# Mutating a nanobody against glutamate–tRNA ligase

The target is glutamate–tRNA ligase from Eggerthellaceae, possibly a single domain of it: MFDGPNVTLDEKSVAKVLTKEGARADEVLVAVRAILANESNPWECDPLQDACRALTETLDLKAKFIFQPIRVAVTGSQVSPPLFESIELMDRNDVVARIDYTLKTVFNK

The starting nanobody, numbered sequentially along its chain: QVQLVESGGGLVQAGGSLRLSCAASGFTLSAYVTYWYRQAPGKEREWVAAISKRGSKTEYADSVKGRFTISRDNAKNTVYLQMNSLKPEDTAVYYCYVMSRRNYWGQGTQVTVSA

In silico complex, binder last:
């Protein structure tokens, strides 16, 4: 049985990154989920990072507000291994499940 | 109980080699990406290497590329770090880390590289 979708979310990271007013982290994570769940996107560090970076234009947010929510959702903390290098080493379904877990747990979605 | 136990550290001359082991108990390493980190005195813990759950993909920090090799033996529930061409700046406590349900760290093993 995989333990992949169950990550311990660091409460400090949740408060600073996910639930901070103006972060729009639920909106970011929904958009990121769509990118990462799309099997047409190559599961490689650079293409995935570029696709997520494009959300800065789509959502009118600076890159930090795109990448920090992903880091917390996937790794549980704002301090983590290199994010997209880690994602590339994980299975797609495990990463999507961690995002879904975060959306349910933190944002009731 | 879930544990990660590092071993294989020690004192070695610059240019030498060491092989670190990270043995897991209470869970199966092959379900997770496994990482090596290190922390030198007075410094932040820094990432060194990572290996995919099946061992087919690896990543390294620039400072260790070409010198260090991460590998796994899933039958032994163990991940390794082969460290060659060691330098004094590699001196640190080396930690095994798994991004699992509880994000487990090992206790660390000391590596000291003398000039």
């Amino acid at each position: 049985m995989f333990d992949g979708p169950n990550v311990t979310l660091d409460e400090k990271s949740v408060a600073k990154v996910l639930t901070k007013e103006g972060a729009r982290a639920d909106e970011v994570l929904v958009a990121v989920r769509a990118i990462l769940a799309n099997e047409s996107n190559p599961w490689e560090c650079d293409p995935l990072q570029d696709a997520c970076r494009a959300l800065t234009e789509t959502l009118d947010l600076k890159a930090k507000f795109i990448f920090q929510p992903i880091r917390v959702a996937v790794t549980g903390s704002q301090v983590s291994p290199p994010l997209f290098e880690s994602i590339e080493l994980m299975d797609r379904n495990d990463v999507v499940a961690r995002i879904d877990y975060t959306l349910k747990t933190v944002f009731n979605k | 109980q879930v544990q990660l136990v590092e071993s294989g550290g020690g004192l070695v001359q610059a240019g030498g080699s060491l092989r670190l082991s990270c043995a897991a108990s209470g869970f199966t390493l092959s379900a997770y990406v496994t990482y090596w980190y290190r922390q030198a005195p007075g410094k932040e813990r820094e990432w060194v290497a990572a290996i995919s759950k099946r061992g087919s993909k690896t990543e390294y920090a620039d400072s260790v590329k070409g010198r260090f090799t991460i590998s796994r033996d899933n039958a032994k529930n163990t991940v390794y770090l082969q460290m060659n061409s060691l330098k004094p700046e590699d001196t640190a406590v080396y930690y095994c880390y798994v991004m699992s349900r509880r994000n487990y760290w090992g206790q660390g093993t000391q590596v000291t590289v003398s000039a």

Every structure and effect described here comes from computer prediction, with nothing measured in the lab.

## 1. Positions 33, 53 and 99

The first design has isoleucine in place of Val33 (CDR1), arginine in place of Lys53 (CDR2) and phenylalanine in place of Met99 (CDR3). Val33 rests against the target's Leu89, Lys53 forms salt bridges with its Asp91 and Asp94, and Met99 meets its Thr75.

The combination is predicted to be beneficial and becomes the current lead. Ile33 keeps Leu89, Arg53 keeps only Asp91, and Phe99 adds Ser80 and Pro81, while the binder's Arg54 loses its bridge to Asp91. Broader nonpolar contact probably helps, though no mutation can be credited alone.

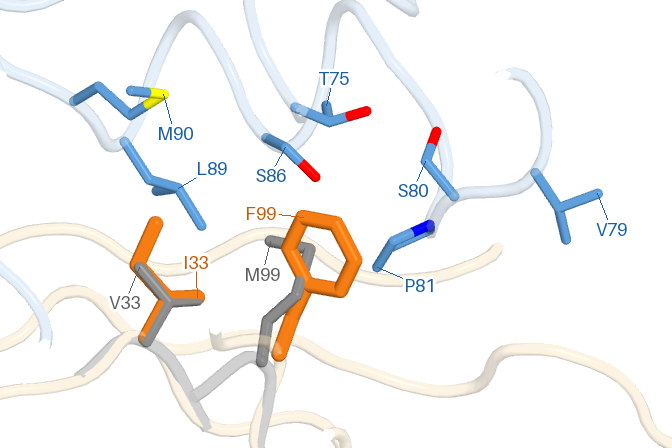
Phe99 and Ile33 near target Thr75, Pro81 and Leu89, with the old binder overlaid on the new pose (old side chains gray, new orange, target blue). Dashes in these pictures mark polar contacts in a single prediction; the description keeps to bonds found in a majority of the models.

## 2. Positions 57 and 58

CDR2 takes arginine in place of Lys57 and isoleucine in place of Thr58. Both originals graze the target's Glu88 and Leu89, and Lys57 also brushes its Trp43.

This design is predicted to bind far worse. It has no reliable placement on the target, leaving the cause unclear.

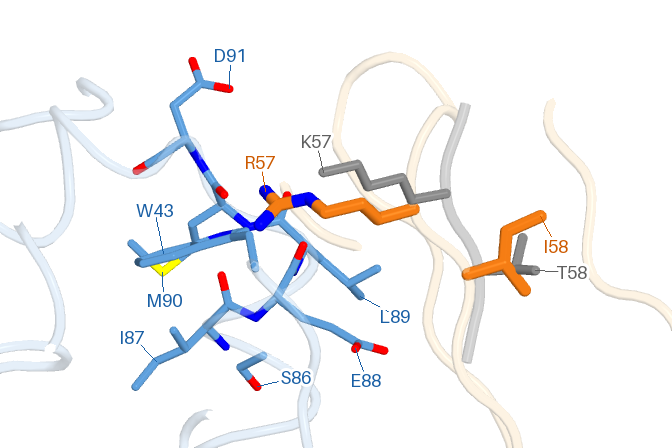
Arg57 and Ile58, overlaid on the earlier pose, near target Trp43, Glu88 and Leu89.

## 3. Positions 99 and 101

Arginine goes in place of Phe99, which covers the target's Thr75, Ser80 and Pro81, and lysine in place of Arg101, which hydrogen-bonds to its Thr8.

The pair is computed to be strongly unfavorable, and the complex becomes uncertain. A charge may sit badly on that uncharged patch, and lysine offers fewer hydrogen-bonding options than arginine.

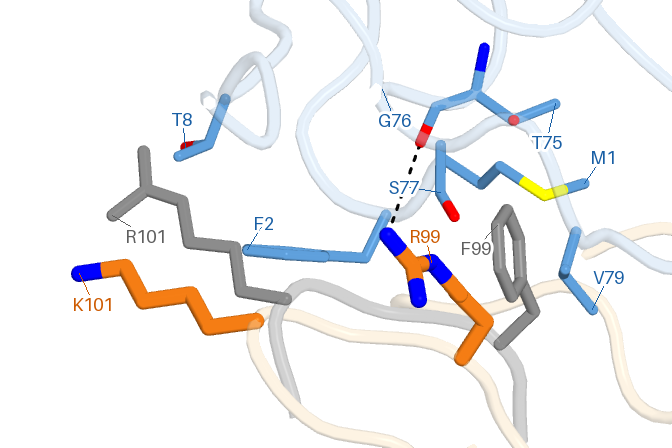
Arg99 and Lys101 with target Met1, Thr8 and Thr75.

## 4. Positions 31 and 58

Here we have tyrosine in place of Ala31, which just reaches the target's Phe2, and alanine in place of Thr58, at the fringe of its Glu88 and Leu89.

Predicted to bind better, this becomes the current lead. Tyr31 lies against Phe2 and makes a backbone-to-backbone hydrogen bond with target Asp3, while Ala58 stays peripheral. The binder's Tyr32 gains Met1 and its Lys57 a salt bridge to Glu88, although Arg101 lets go of Thr8. Aromatic contact with the target's N-terminus is a plausible source of the gain.

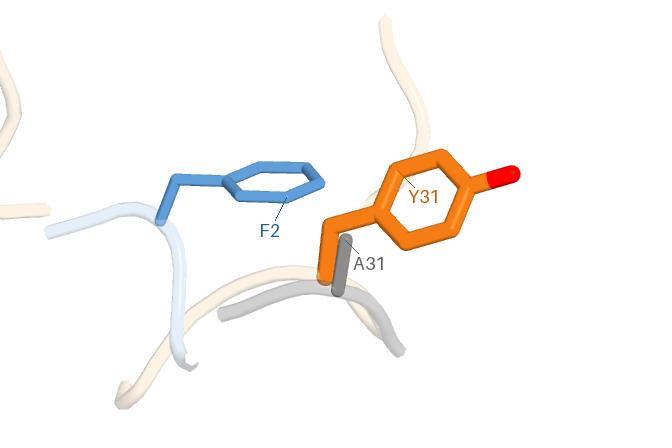
Tyrosine in place of Ala31, beside target Phe2.

## 5. Positions 35 and 59

This design carries serine in place of Tyr35 and tryptophan in place of Glu59. Tyr35 contacts the target's Pro81 and hydrogen-bonds to its Ser86; Glu59 lies along its Glu85 and Glu88, close to the latter's like charge.

The mutations are predicted to be severely deleterious, with no dependable binding mode. Serine is probably too short to do tyrosine's job, and tryptophan's bulk may outweigh any relief of repulsion.

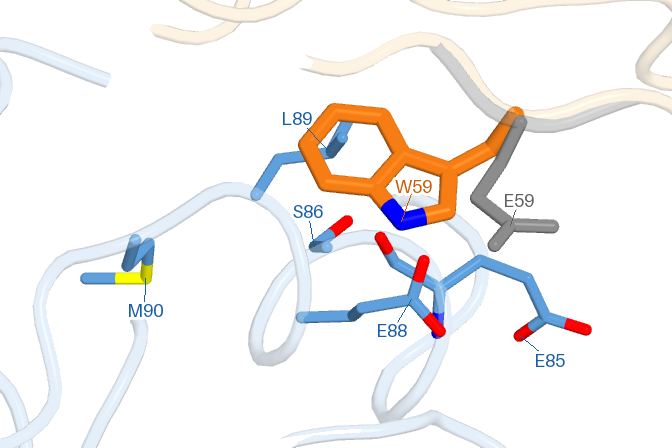
Trp59, overlaid on the earlier pose, near target Glu85, Glu88 and Leu89.

## 6. Positions 52, 58 and 99

Next come glycine in place of Ser52, valine in place of Ala58 and isoleucine in place of Phe99. Ser52 touches the target's Leu89, Ala58 skims it, and Phe99 now spans Met1, Thr75, Ser80 and Pro81.

Predicted binding is much worse, and the pose is unresolved. Glycine may loosen CDR2, and branched isoleucine may cover the patch less well than a flat ring.

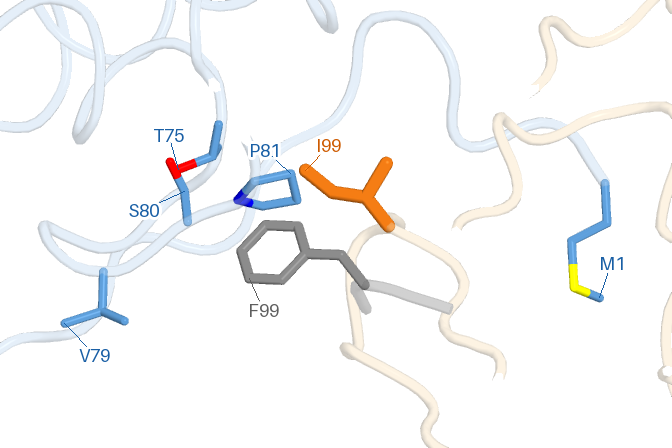
Ile99 with target Met1, Thr75, Ser80 and Pro81.

## 7. Positions 32, 35 and 99

The mutations are serine in place of Tyr32, arginine in place of Tyr35 and aspartate in place of Phe99. These rings contact, respectively, the target's Met1 and Phe2, its Pro81 and Ser86, and its patch around Thr75.

The result is computed to be highly unfavorable. No credible complex emerges, probably because polar and charged groups suit these largely nonpolar surfaces poorly.

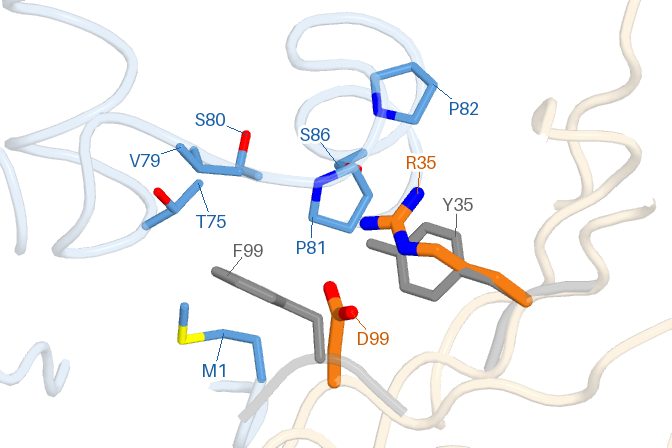
Asp99 and Arg35, overlaid on the earlier pose, near target Thr75, Pro81 and Ser86.

## 8. Positions 53 and 98

Phenylalanine goes in place of Arg53, which in the current lead only grazes the target's Asp3, and alanine in place of Val98, which has no consistent target contact.

The design is predicted to bind far worse and cannot be placed with confidence. The contacts do not explain this, though a positive charge at 53 may matter near the target's aspartates.

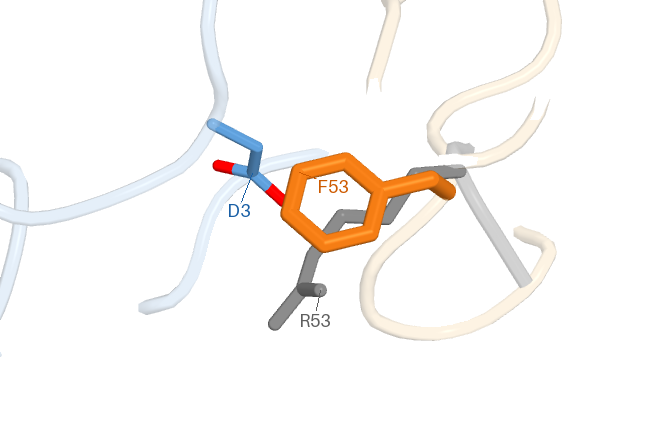
Phe53, overlaid on the earlier pose, near target Asp3.

## 9. Positions 35, 57 and 99

This design has arginine in place of Tyr35, asparagine in place of Lys57 and alanine in place of Phe99. Both rings meet the target's Pro81. Lys57 bridges to its Glu88, lies along Leu89 and hydrogen-bonds to the Trp43 backbone.

Together they are predicted to be strongly deleterious, leaving no trustworthy pose. Losing both rings and a salt bridge likely removes too much at once.

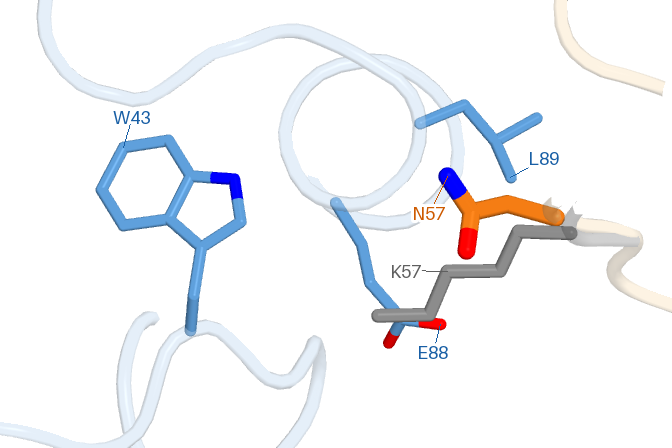
Asn57, overlaid on the earlier pose, near target Trp43, Glu88 and Leu89.

## 10. Positions 32 and 98

Isoleucine goes in place of Tyr32, which touches the target's Met1 and Phe2, and proline in place of the noncontacting Val98.

This pair is computed to be unfavorable. Ile32 retains only Phe2, and Pro98 makes no steady contact. The binder's Ile33 and Phe99 pick up target Met90, but Phe99 loses Pro81. The smaller side chain, or proline's constraint on CDR3, may shift the fit.

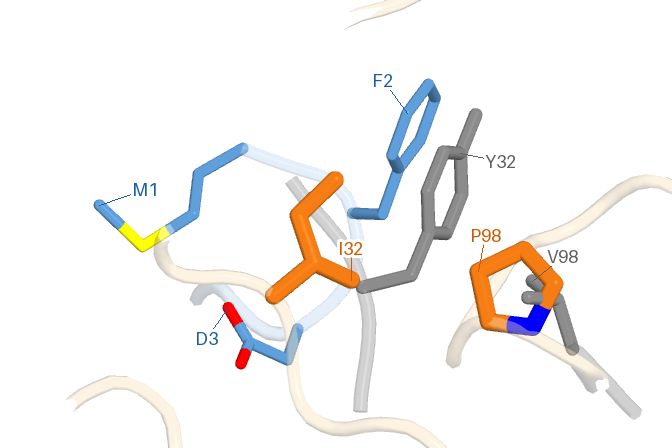
Ile32 and Pro98 with target Met1, Phe2 and Asp3.

## 11. Positions 35 and 100

Now we have tryptophan in place of Tyr35, the partner of the target's Pro81 and Ser86, and aspartate in place of Ser100, which brushes its Met1.

Binding is predicted to be much worse, with the orientation left uncertain. Tryptophan is larger and lacks the hydroxyl, so aromaticity alone may not suffice; the added negative charge could also be responsible.

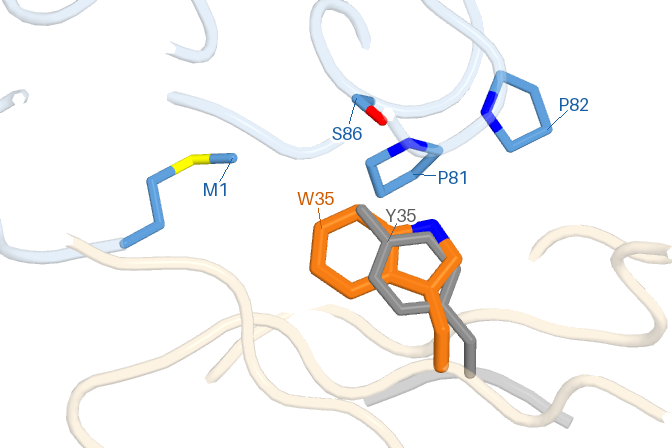
Trp35 with target Met1, Pro81, Pro82 and Ser86.

## 12. Positions 31, 53 and 57

The design takes glycine in place of Tyr31, lysine in place of Arg53 and arginine in place of Lys57. Tyr31 engages the target's Phe2 and Asp3, Arg53 grazes Asp3, and Lys57 holds Trp43, Glu88 and Leu89.

The set is predicted to be deleterious. Gly31 and Lys53 only skim Asp3, while Arg57 keeps the Trp43 hydrogen bond and Glu88 bridge but loses Leu89. The missing ring is the likeliest cost. Since Arg57 allows a defined pose here, suspicion in design 2 shifts toward Ile58.

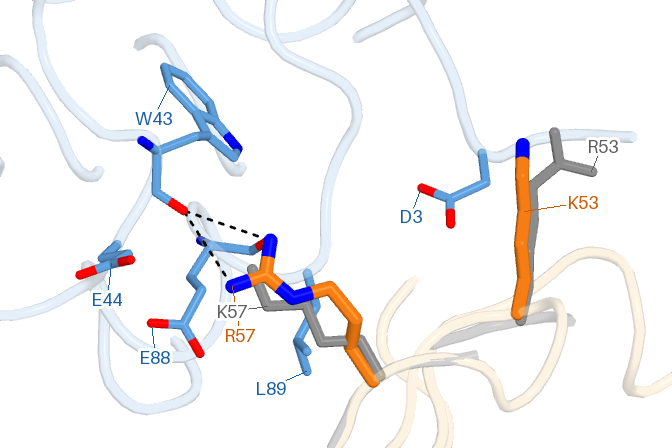
Arg57 and Lys53 with target Asp3, Trp43, Glu88 and Leu89.

## 13. Positions 58 and 100

Leucine goes in place of Ala58 and tyrosine in place of Ser100. The originals lightly touch the target's Leu89 and Met1, respectively.

The computed effect is very unfavorable, and no pose is convincing. Crowding is possible at either site. Isoleucine, valine and leucine at 58 all accompany large losses, though always alongside other mutations.

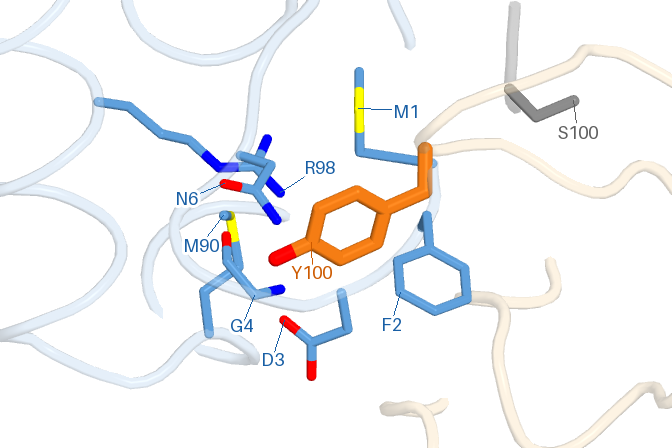
Tyr100, overlaid on the earlier pose, near target Met1, Phe2 and Asp3.

## 14. Positions 31 and 99

Here glycine stands in place of Tyr31, beside the target's Phe2 and Asp3, and methionine in place of Phe99, on its Thr75 patch.

The design is predicted to bind worse. Gly31 again loses Phe2. Met99 touches Phe2, Thr75 and Pro81 but not Met1 or Ser80, and the binder's Tyr32 and Lys57 lose the Met1 contact and Glu88 bridge, respectively. Both Gly31 designs fall short, consistent with a useful ring there.

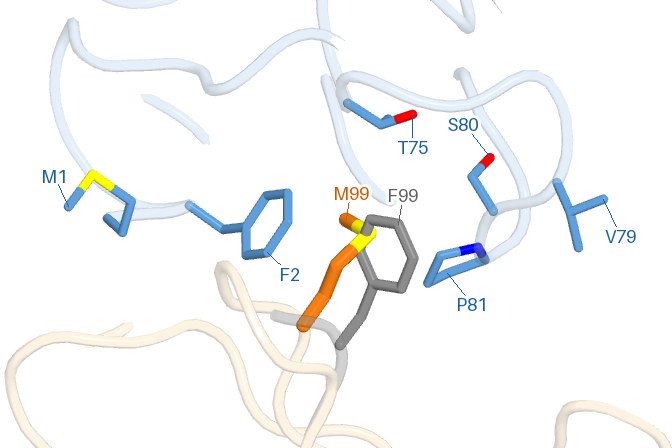
Met99 with target Phe2, Thr75 and Pro81.

## 15. Positions 34 and 102

This design has valine in place of Thr34 in CDR1 and glutamate in place of Arg102 in CDR3. Neither original steadily contacts the target.

The pair is computed to be favorable and becomes the current lead. The new residues also stay off the target, so contacts offer no explanation; an indirect effect on loop shape is conceivable.

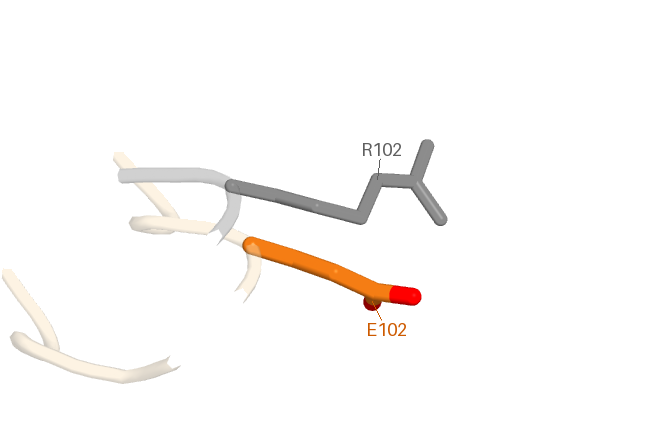
Glutamate in place of Arg102, with no target residue close enough to draw.

## 16. Positions 57 and 97

Glutamate goes in place of Lys57, the salt-bridge partner of the target's Glu88, and valine in place of Tyr97, which leans on its Pro81.

These mutations are predicted to be severely deleterious, and the binder finds no clear placement. Glu57 would probably repel Glu88, while valine removes a ring from the proline.

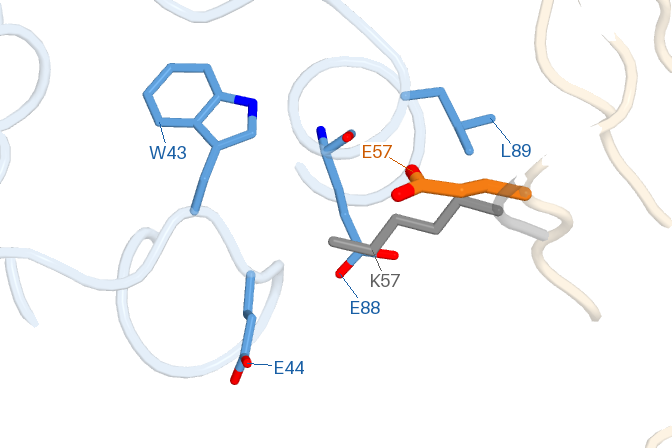
Glu57 with target Trp43, Glu44, Glu88 and Leu89.

## What the predictions favor

Design 15 is the overall best, predicted to bind far better than the start, with a moderately confident interface. It carries Tyr31, Ile33, Val34, Arg53, Ala58, Phe99 and Glu102: QVQLVESGGGLVQAGGSLRLSCAASGFTLSYYIVYWYRQAPGKEREWVAAISRRGSKAEYADSVKGRFTISRDNAKNTVYLQMNSLKPEDTAVYYCYVFSRENYWGQGTQVTVSA

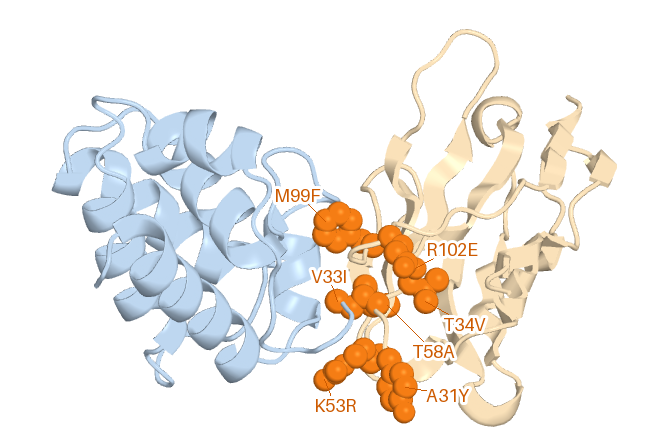
The final complex, with the target pale blue, the binder pale orange and the mutated side chains as orange spheres.

The predictions favor aromatic rings on the target's nonpolar loop surfaces: binder Tyr31 and Tyr32 at Met1 and Phe2, and Tyr35, Tyr97 and Phe99 around Pro81, with Tyr35 also hydrogen-bonding to Ser86. The binder's Trp47 covers Pro82 and Glu85, its Ile33 and Ser52 meet Leu89, and its Arg101 hydrogen-bonds to Thr8. The target's acids suit positive partners, with binder Lys57 at Glu88 and Arg53 at Asp91.

Designs are predicted to fare worse when they replace those rings, remove the positive charge at binder position 53 or 57, put a larger aliphatic residue than alanine at 58, or add bulk or negative charge at 100. Because every design combines mutations, each of these preferences remains an inference.